# Mutating a minibinder against an AbiEii/AbiGii family toxin

The binder covered a mixed surface on its target, a Bacillota nucleotidyl transferase of the AbiEii/AbiGii toxin family. This surface took in the N-terminus, a largely nonpolar loop and charged and polar side chains on neighboring helices. All structures and binding effects described here were computed, and none was measured.

Target sequence: MKVQSIERTLADKIFAICDYYLQDNITRHSRHLYDIYKLLPLVPLDDTFKNLILEVRNIRATSPICPSANPNISISKLLRQIVEKQSYKTDYDTLTIGLLDEKIPYNTAITALLEIIKSNIFE

Starting binder, 84 residues: SEFNEILSIIKKKAEKVLSKGEADKIIEGMAKAFKELDGEVNPEAVNKLSSKEISDLIEQFKHYVNGKIDLDFFEDTLYYYGII

Co-folded model of the target and the binder:
């Protein structure tokens, strides 16, 4: 079994939080926001990562549980909706924060999504 | 066990879309992966899967063992099909 890279892990988690959002399946998945926050500083948002995002999207598009992999779906738009609606806040404050060694509050973790939106790397 | 029952059902359905050798190899890999899973399983849900759904499960399992998707994603696939 091959170990997934940190770059691929970051890309997968971005698609995953969009998919959970689209499917109204938020409960117990807000941990991914913390993971994205921790991973983002380790991944250069460059052309290599952009090409990896295309590969990840193509693989995820083979699955019935990945509506955000559809090329007609804007990841930036979904991330904006997640931020504006605070869709993960209650789950994060109730479940995720208690599991963290470093108690990163929701308002801090969510800034990683704002950085991704600003970069346009998923577009 | 219920895991062995699920694996037997998947094997029979996989043999309809794969050679026996390929099916045996996939089932051996799934048996090892299923030892890492926790929770209730539903063998009857597996009986209801179409050939297309079995092919999808096999494809996602291959992605998982090749590091293209993680364990969480594979578990979500199992949940989607009602297996867990």
């Amino acid at each position: 079994m091959k170990v997934q890279s940190i770059e691929r892990t970051l890309a997968d988690k971005i698609f995953a939080i969009c998919d959970y959002y689209l499917q109204d399946n938020i409960t117990r998945h807000s941990r991914h926001l913390y993971d994205i926050y921790k991973l983002l500083p380790l991944v250069p948002l460059d052309d290599t990562f952009k090409n990896l995002i295309l590969e990840v999207r193509n693989i995820r598009a083979t699955s019935p549980i990945c509506p955000s992999a559809n090329p007609n779906i804007s990841i930036s738009k979904l991330l904006r909706q997640i931020v504006e609606k605070q869709s993960y806040k209650t789950d994060y404050d109730t479940l995720t924060i208690g599991l963290l060694d470093e108690k990163i509050p929701y308002n801090t973790a969510i800034t990683a999504l704002l950085e991704i939106i600003k970069s346009n790397i998923f577009e | 066990s219920e895991f062995n029952e699920i694996l037997s059902i998947i094997k029979k359905k996989a043999e309809k879309v794969l050679s026996k050798g390929e099916a045996d190899k996939i089932i051996e890999g799934m048996a090892k992966a299923f030892k890492e899973l926790d929770g209730e399983v539903n063998p009857e849900a597996v009986n209801k899967l179409s050939s297309k759904e079995i092919s999808d499960l096999i494809e996602q399992f291959k992605h998982y063992v090749n590091g293209k998707i993680d364990l969480d994603f594979f578990e979500d696939t199992l949940y989607y099909y009602g297996i867990i």

The binder met the target through helices 4 and 5 and the loop between them, where its K68 formed a salt bridge with target E55. Each design was compared with the template, meaning the best design up to that point. Mutated positions always belong to the binder.

## D76S

D76, in helix 5, lay against target Y20 and hydrogen-bonded to it. Serine was predicted to weaken binding, and no reliable complex emerged. The shorter side chain probably could not reach the tyrosine.

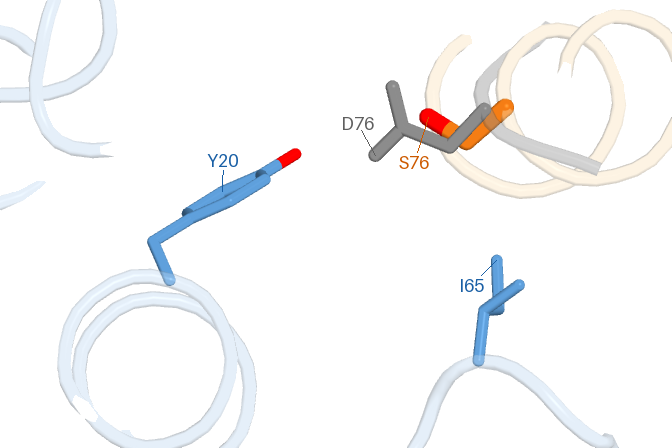
D76S near target Y20 and I65, with the old side chain gray, the new one orange and target residues blue. Throughout, dashed lines are the polar contacts of just the one model drawn; the text follows the consensus of the predictions, so the two can differ.

## G67A and Y81R

G67, in the loop, grazed target K2, Q4 and R8, while Y81 in helix 5 brushed target P64. The pair was computed to be strongly unfavorable, leaving the binding mode uncertain. The loop may need glycine's flexibility, or arginine may suit the proline's surroundings poorly, but neither mutation was tested alone.

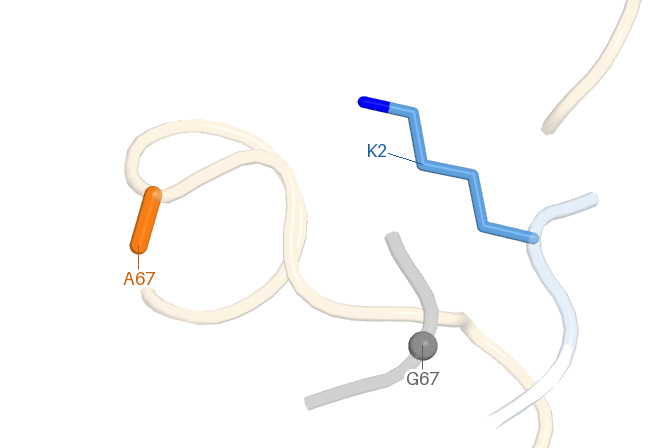
G67A near target K2, with the variant laid onto the template's pose.

## E59D and Y80H

E59, in helix 4, had marginal contact with target T62, and Y80, in helix 5, packed against target P64 and I65. Predicted binding was essentially unchanged, so the template stayed. D59 made no lasting contact, while H80 kept the tyrosine's partners, suggesting that a smaller ring could cover this patch.

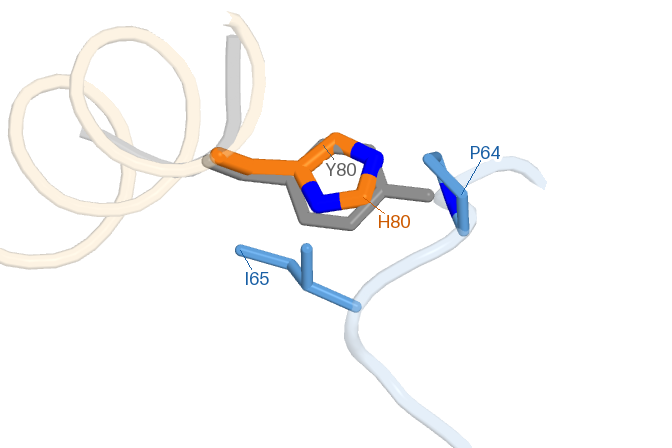
Y80H beside target P64 and I65.

## F73H

F73, in helix 5, rested on target S63, I65 and C66. Histidine was predicted to strengthen binding, and this design became the template. H73 packed only on I65, so added packing did not explain the gain. A smaller ring with polar atoms may have better suited a site that is partly polar.

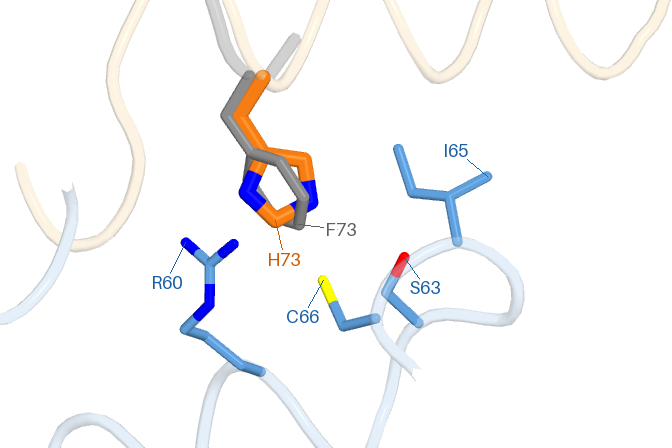
F73H among target R60, S63, I65 and C66.

## H63Q, I69S, D70Y and H73D

H63, in helix 4, packed on target I59, and H73 on target I65. In the loop, I69 skimmed target Q4 and I59, and D70 skimmed Q4. Together the mutations were predicted to weaken binding sharply, and the binder could not be placed with confidence. Losing both rings from the isoleucines was a plausible cause, though no single mutation could be blamed.

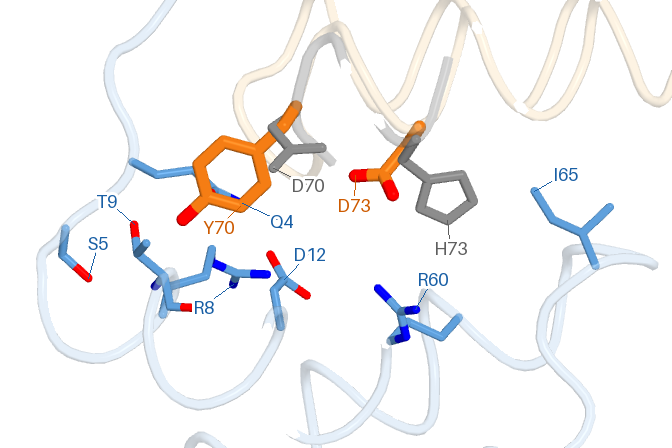
D70Y and H73D, overlaid on the template's pose, near target Q4, R8, D12, R60 and I65.

## S51D, H63Y, Y64F and V65A

All four sites lay in helix 4. S51 had no stable target contact, H63 leaned on target I59, Y64 packed on target M1, and V65 shared a backbone hydrogen bond with target K2. The combination was computed to be unfavorable. With no dependable pose, the source of the loss remained unclear.

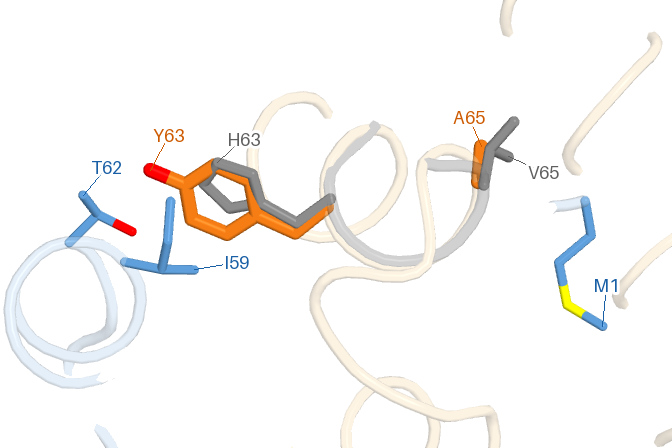
H63Y and V65A near target M1, I59 and T62, superposed on the template's pose.

## H73E

This mutation replaced the ring resting on target I65 with glutamate. It was predicted to weaken binding greatly, and no credible complex formed. A carboxylate is costly to strip of water and probably made a poor cover for isoleucine, which may also have applied to the earlier aspartate.

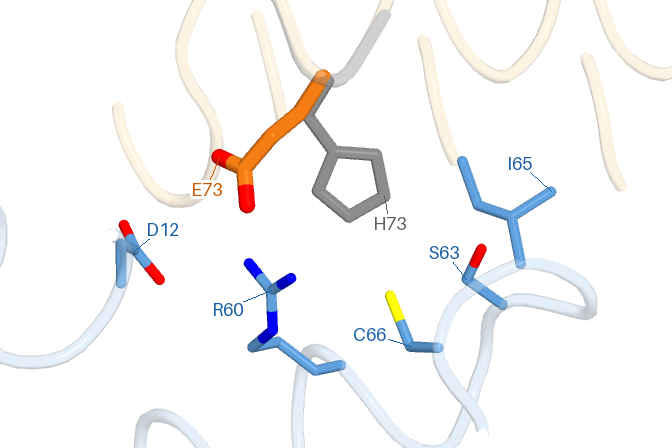
H73E, placed on the template's pose, among target D12, R60, S63, I65 and C66.

## D56N

D56, in helix 4, only grazed target T62, S63 and P64. The change to asparagine was computed to be favorable and was carried forward. N56 hydrogen-bonded to the backbone of target T62, and binder E59 now packed on that threonine. Unlike aspartate, an amide can donate a hydrogen bond to a backbone carbonyl, a likely reason for the gain.

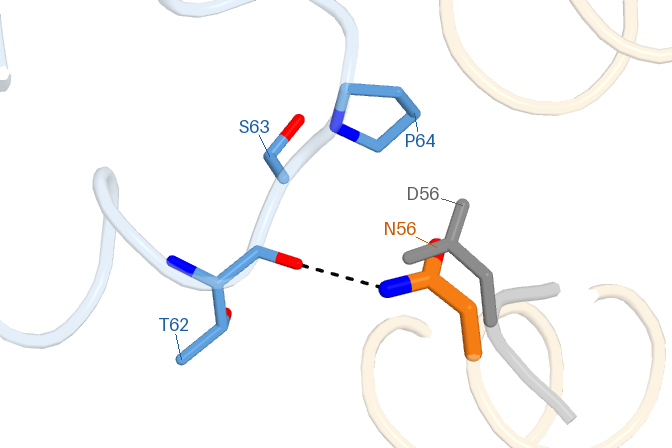
D56N beside target T62, S63 and P64.

## H63Y and D70S

H63 packed on target I59, and D70 lightly touched target Q4. The pair was predicted to strengthen binding, and both mutations entered the template. Y63 spanned target I59 and T62, and S70 brushed target Q4 and D12, although binder K68 lost a backbone hydrogen bond to Q4. Broader ring coverage or removal of an acid near D12 could have helped. H63Y had also appeared in an unfavorable combination, so its own contribution was uncertain.

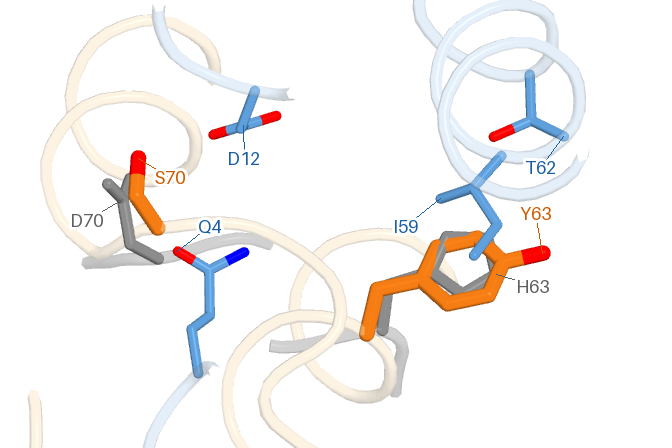
H63Y and D70S with target Q4, D12, I59 and T62.

## F3L

F3, in helix 1, had no persistent contact with the target. Leucine was computed to be about neutral and was not kept. It likewise stayed clear of the interface.

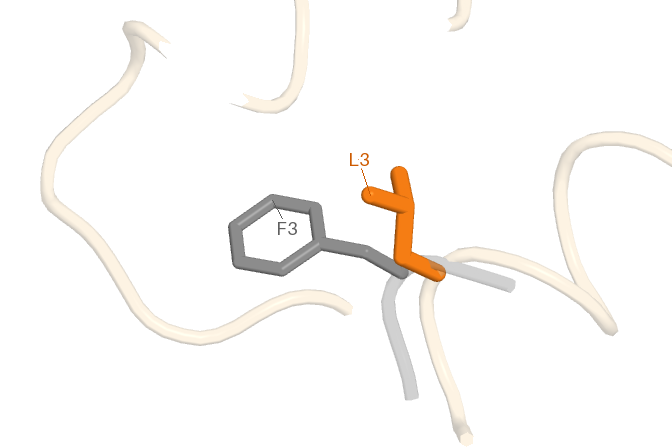
F3L, with no target residue near enough to be drawn.

## H73E on the later template

By now H73 packed on target R60 and I65 and hydrogen-bonded to target S63. Glutamate was again computed to be highly unfavorable, with no trustworthy pose. Any attraction to R60 apparently could not make up for losing the ring, and target D12 may have repelled the acid.

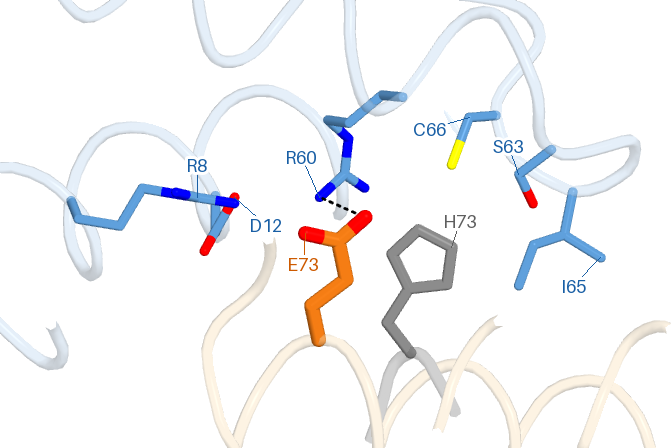
H73E near target R8, D12, R60, S63, I65 and C66, overlaid on the template's pose.

## F3L and L18I

Neither F3 nor the loop residue L18 made steady contact with the target. Changing both was predicted to strengthen binding, giving a new template. The new side chains also stayed off the target, so contacts offered no explanation. Since F3L alone had been neutral, the gain seemed to require L18I, perhaps through the binder's own packing.

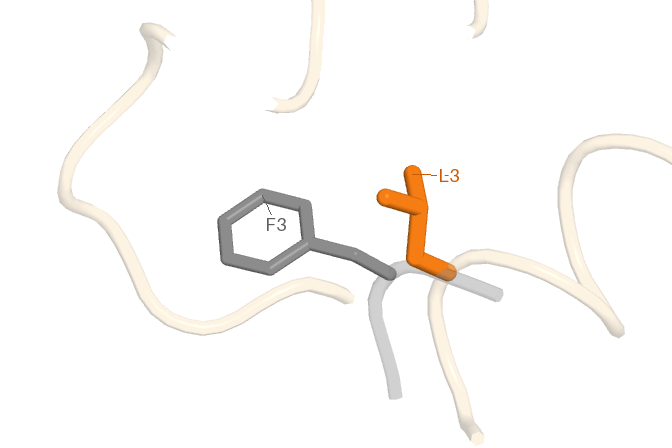
F3L, with no target residue within drawing range.

## Q60E and V65I

Binder Q60, in helix 4, hydrogen-bonded to both the backbone and side chain of target T62 and packed on target S63. V65 held the backbone bond to target K2. These mutations were predicted to weaken binding substantially.

E60 only skimmed T62 and S63, and binder N56, E59 and Y63 lost their contacts with T62. The new isoleucine kept the K2 bond and packed on target M1. Binder H73 gained a hydrogen bond to target R60, and D76 packed on target Y20, but these additions did not compensate. Loss of the amide donor probably loosened the grip on T62, though a bulkier residue 65 may have contributed.

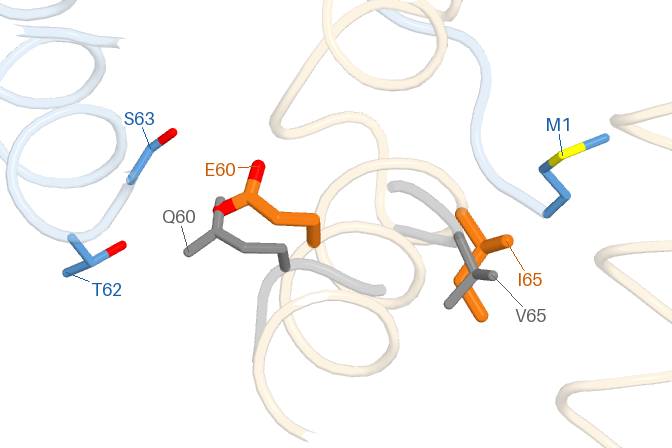
Q60E and V65I with target M1, T62 and S63.

## E59D, I69A, D72L and D76I

E59 packed on target T62, and I69 grazed target Q4, D12 and I59. In helix 5, D72 brushed target H32, and D76 hydrogen-bonded to target Y20. The set was computed to be very unfavorable and gave no reliable placement. Isoleucine cannot supply the side-chain bond to Y20, consistent with the D76S result, but the other mutations may have shared the blame.

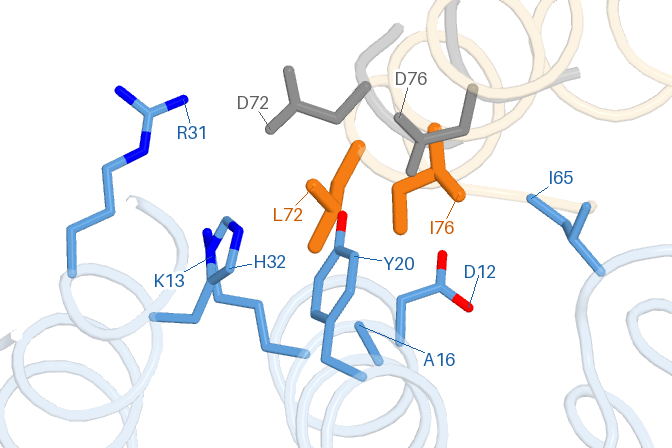
D72L and D76I near target D12, Y20, R31, H32 and I65, superposed on the template's pose.

## I6V, Y64L, V65A and T77L

I6, in helix 1, lay away from the target. Y64 packed on target M1, V65 bonded to the backbone of target K2, and T77, in helix 5, just reached target I65. The group was computed to be favorable and became the template.

L64 and A65 both packed on M1, the K2 bond survived, and L77 packed on target P64, while binder E59 and Y63 came off target T62. A better nonpolar fit around the methionine and proline may have outweighed those losses, although no mutation was isolated.

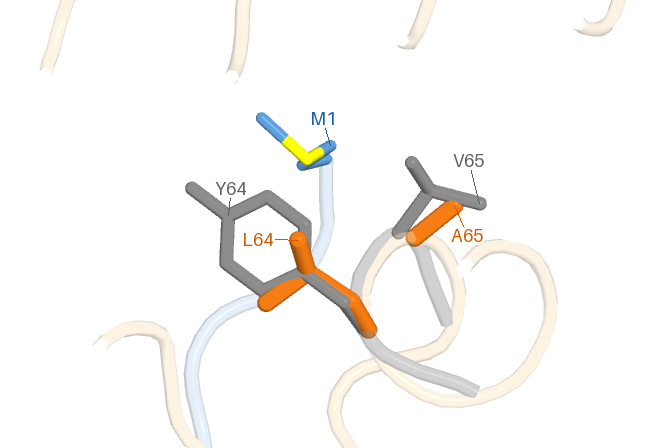
V65A and Y64L beside target M1.

## Y63D and L77T

Y63 rested on target I59, and L77 on target P64. Replacing both was predicted to weaken binding markedly, and the pose became uncertain. Each mutation put a smaller, more polar side chain against a nonpolar partner, so lost packing at either site could have been responsible.

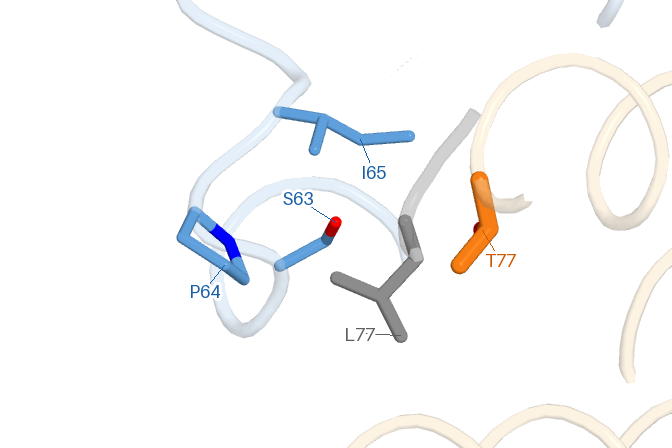
L77T near target S63, P64 and I65.

## What the predictions favor

The best design carried F3L, I6V, L18I, D56N, H63Y, Y64L, V65A, D70S, F73H and T77L. Its interface was modelled with confidence, and it was predicted to bind far better than the starting binder.

Final sequence: SELNEVLSIIKKKAEKVISKGEADKIIEGMAKAFKELDGEVNPEAVNKLSSKEISNLIEQFKYLANGKISLDHFEDLLYYYGII

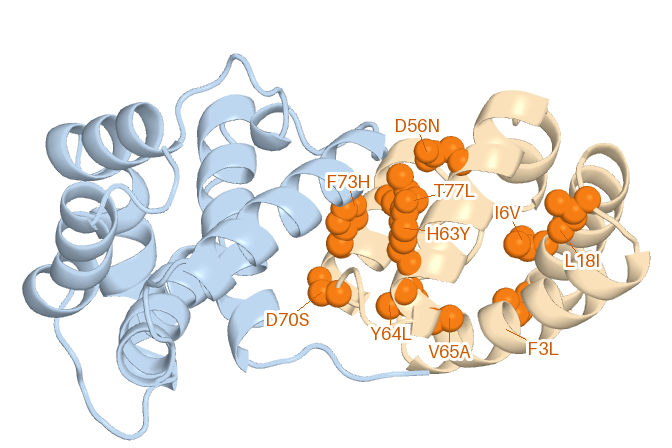
The final complex, with the target pale blue, the binder pale orange and side chains that differ from the start as orange spheres.

The predictions favored neutral amides at binder positions 56 and 60 to hydrogen-bond with target T62, and aspartate at 76 for target Y20. Rings suited position 63 over target I59 and position 80 over target P64 and I65, with leucine at 77 adding cover on P64. At 73, histidine was preferred, combining packing on I65 with a hydrogen bond to target S63.

At the target's N-terminus, binder F61, L64 and A65 gave M1 a nonpolar seat, and the bond to K2 used only the backbone of residue 65. Binder K68 kept its salt bridge to target E55 despite lying near target R8, though it was never varied.

The clearest things to avoid were an acid at 73 and loss of the aspartate at 76. Acids at 56 and 60 also appeared less suitable than amides. Aspartate at 63 and changes to G67 or I69 warranted caution, although those were tested only in combinations.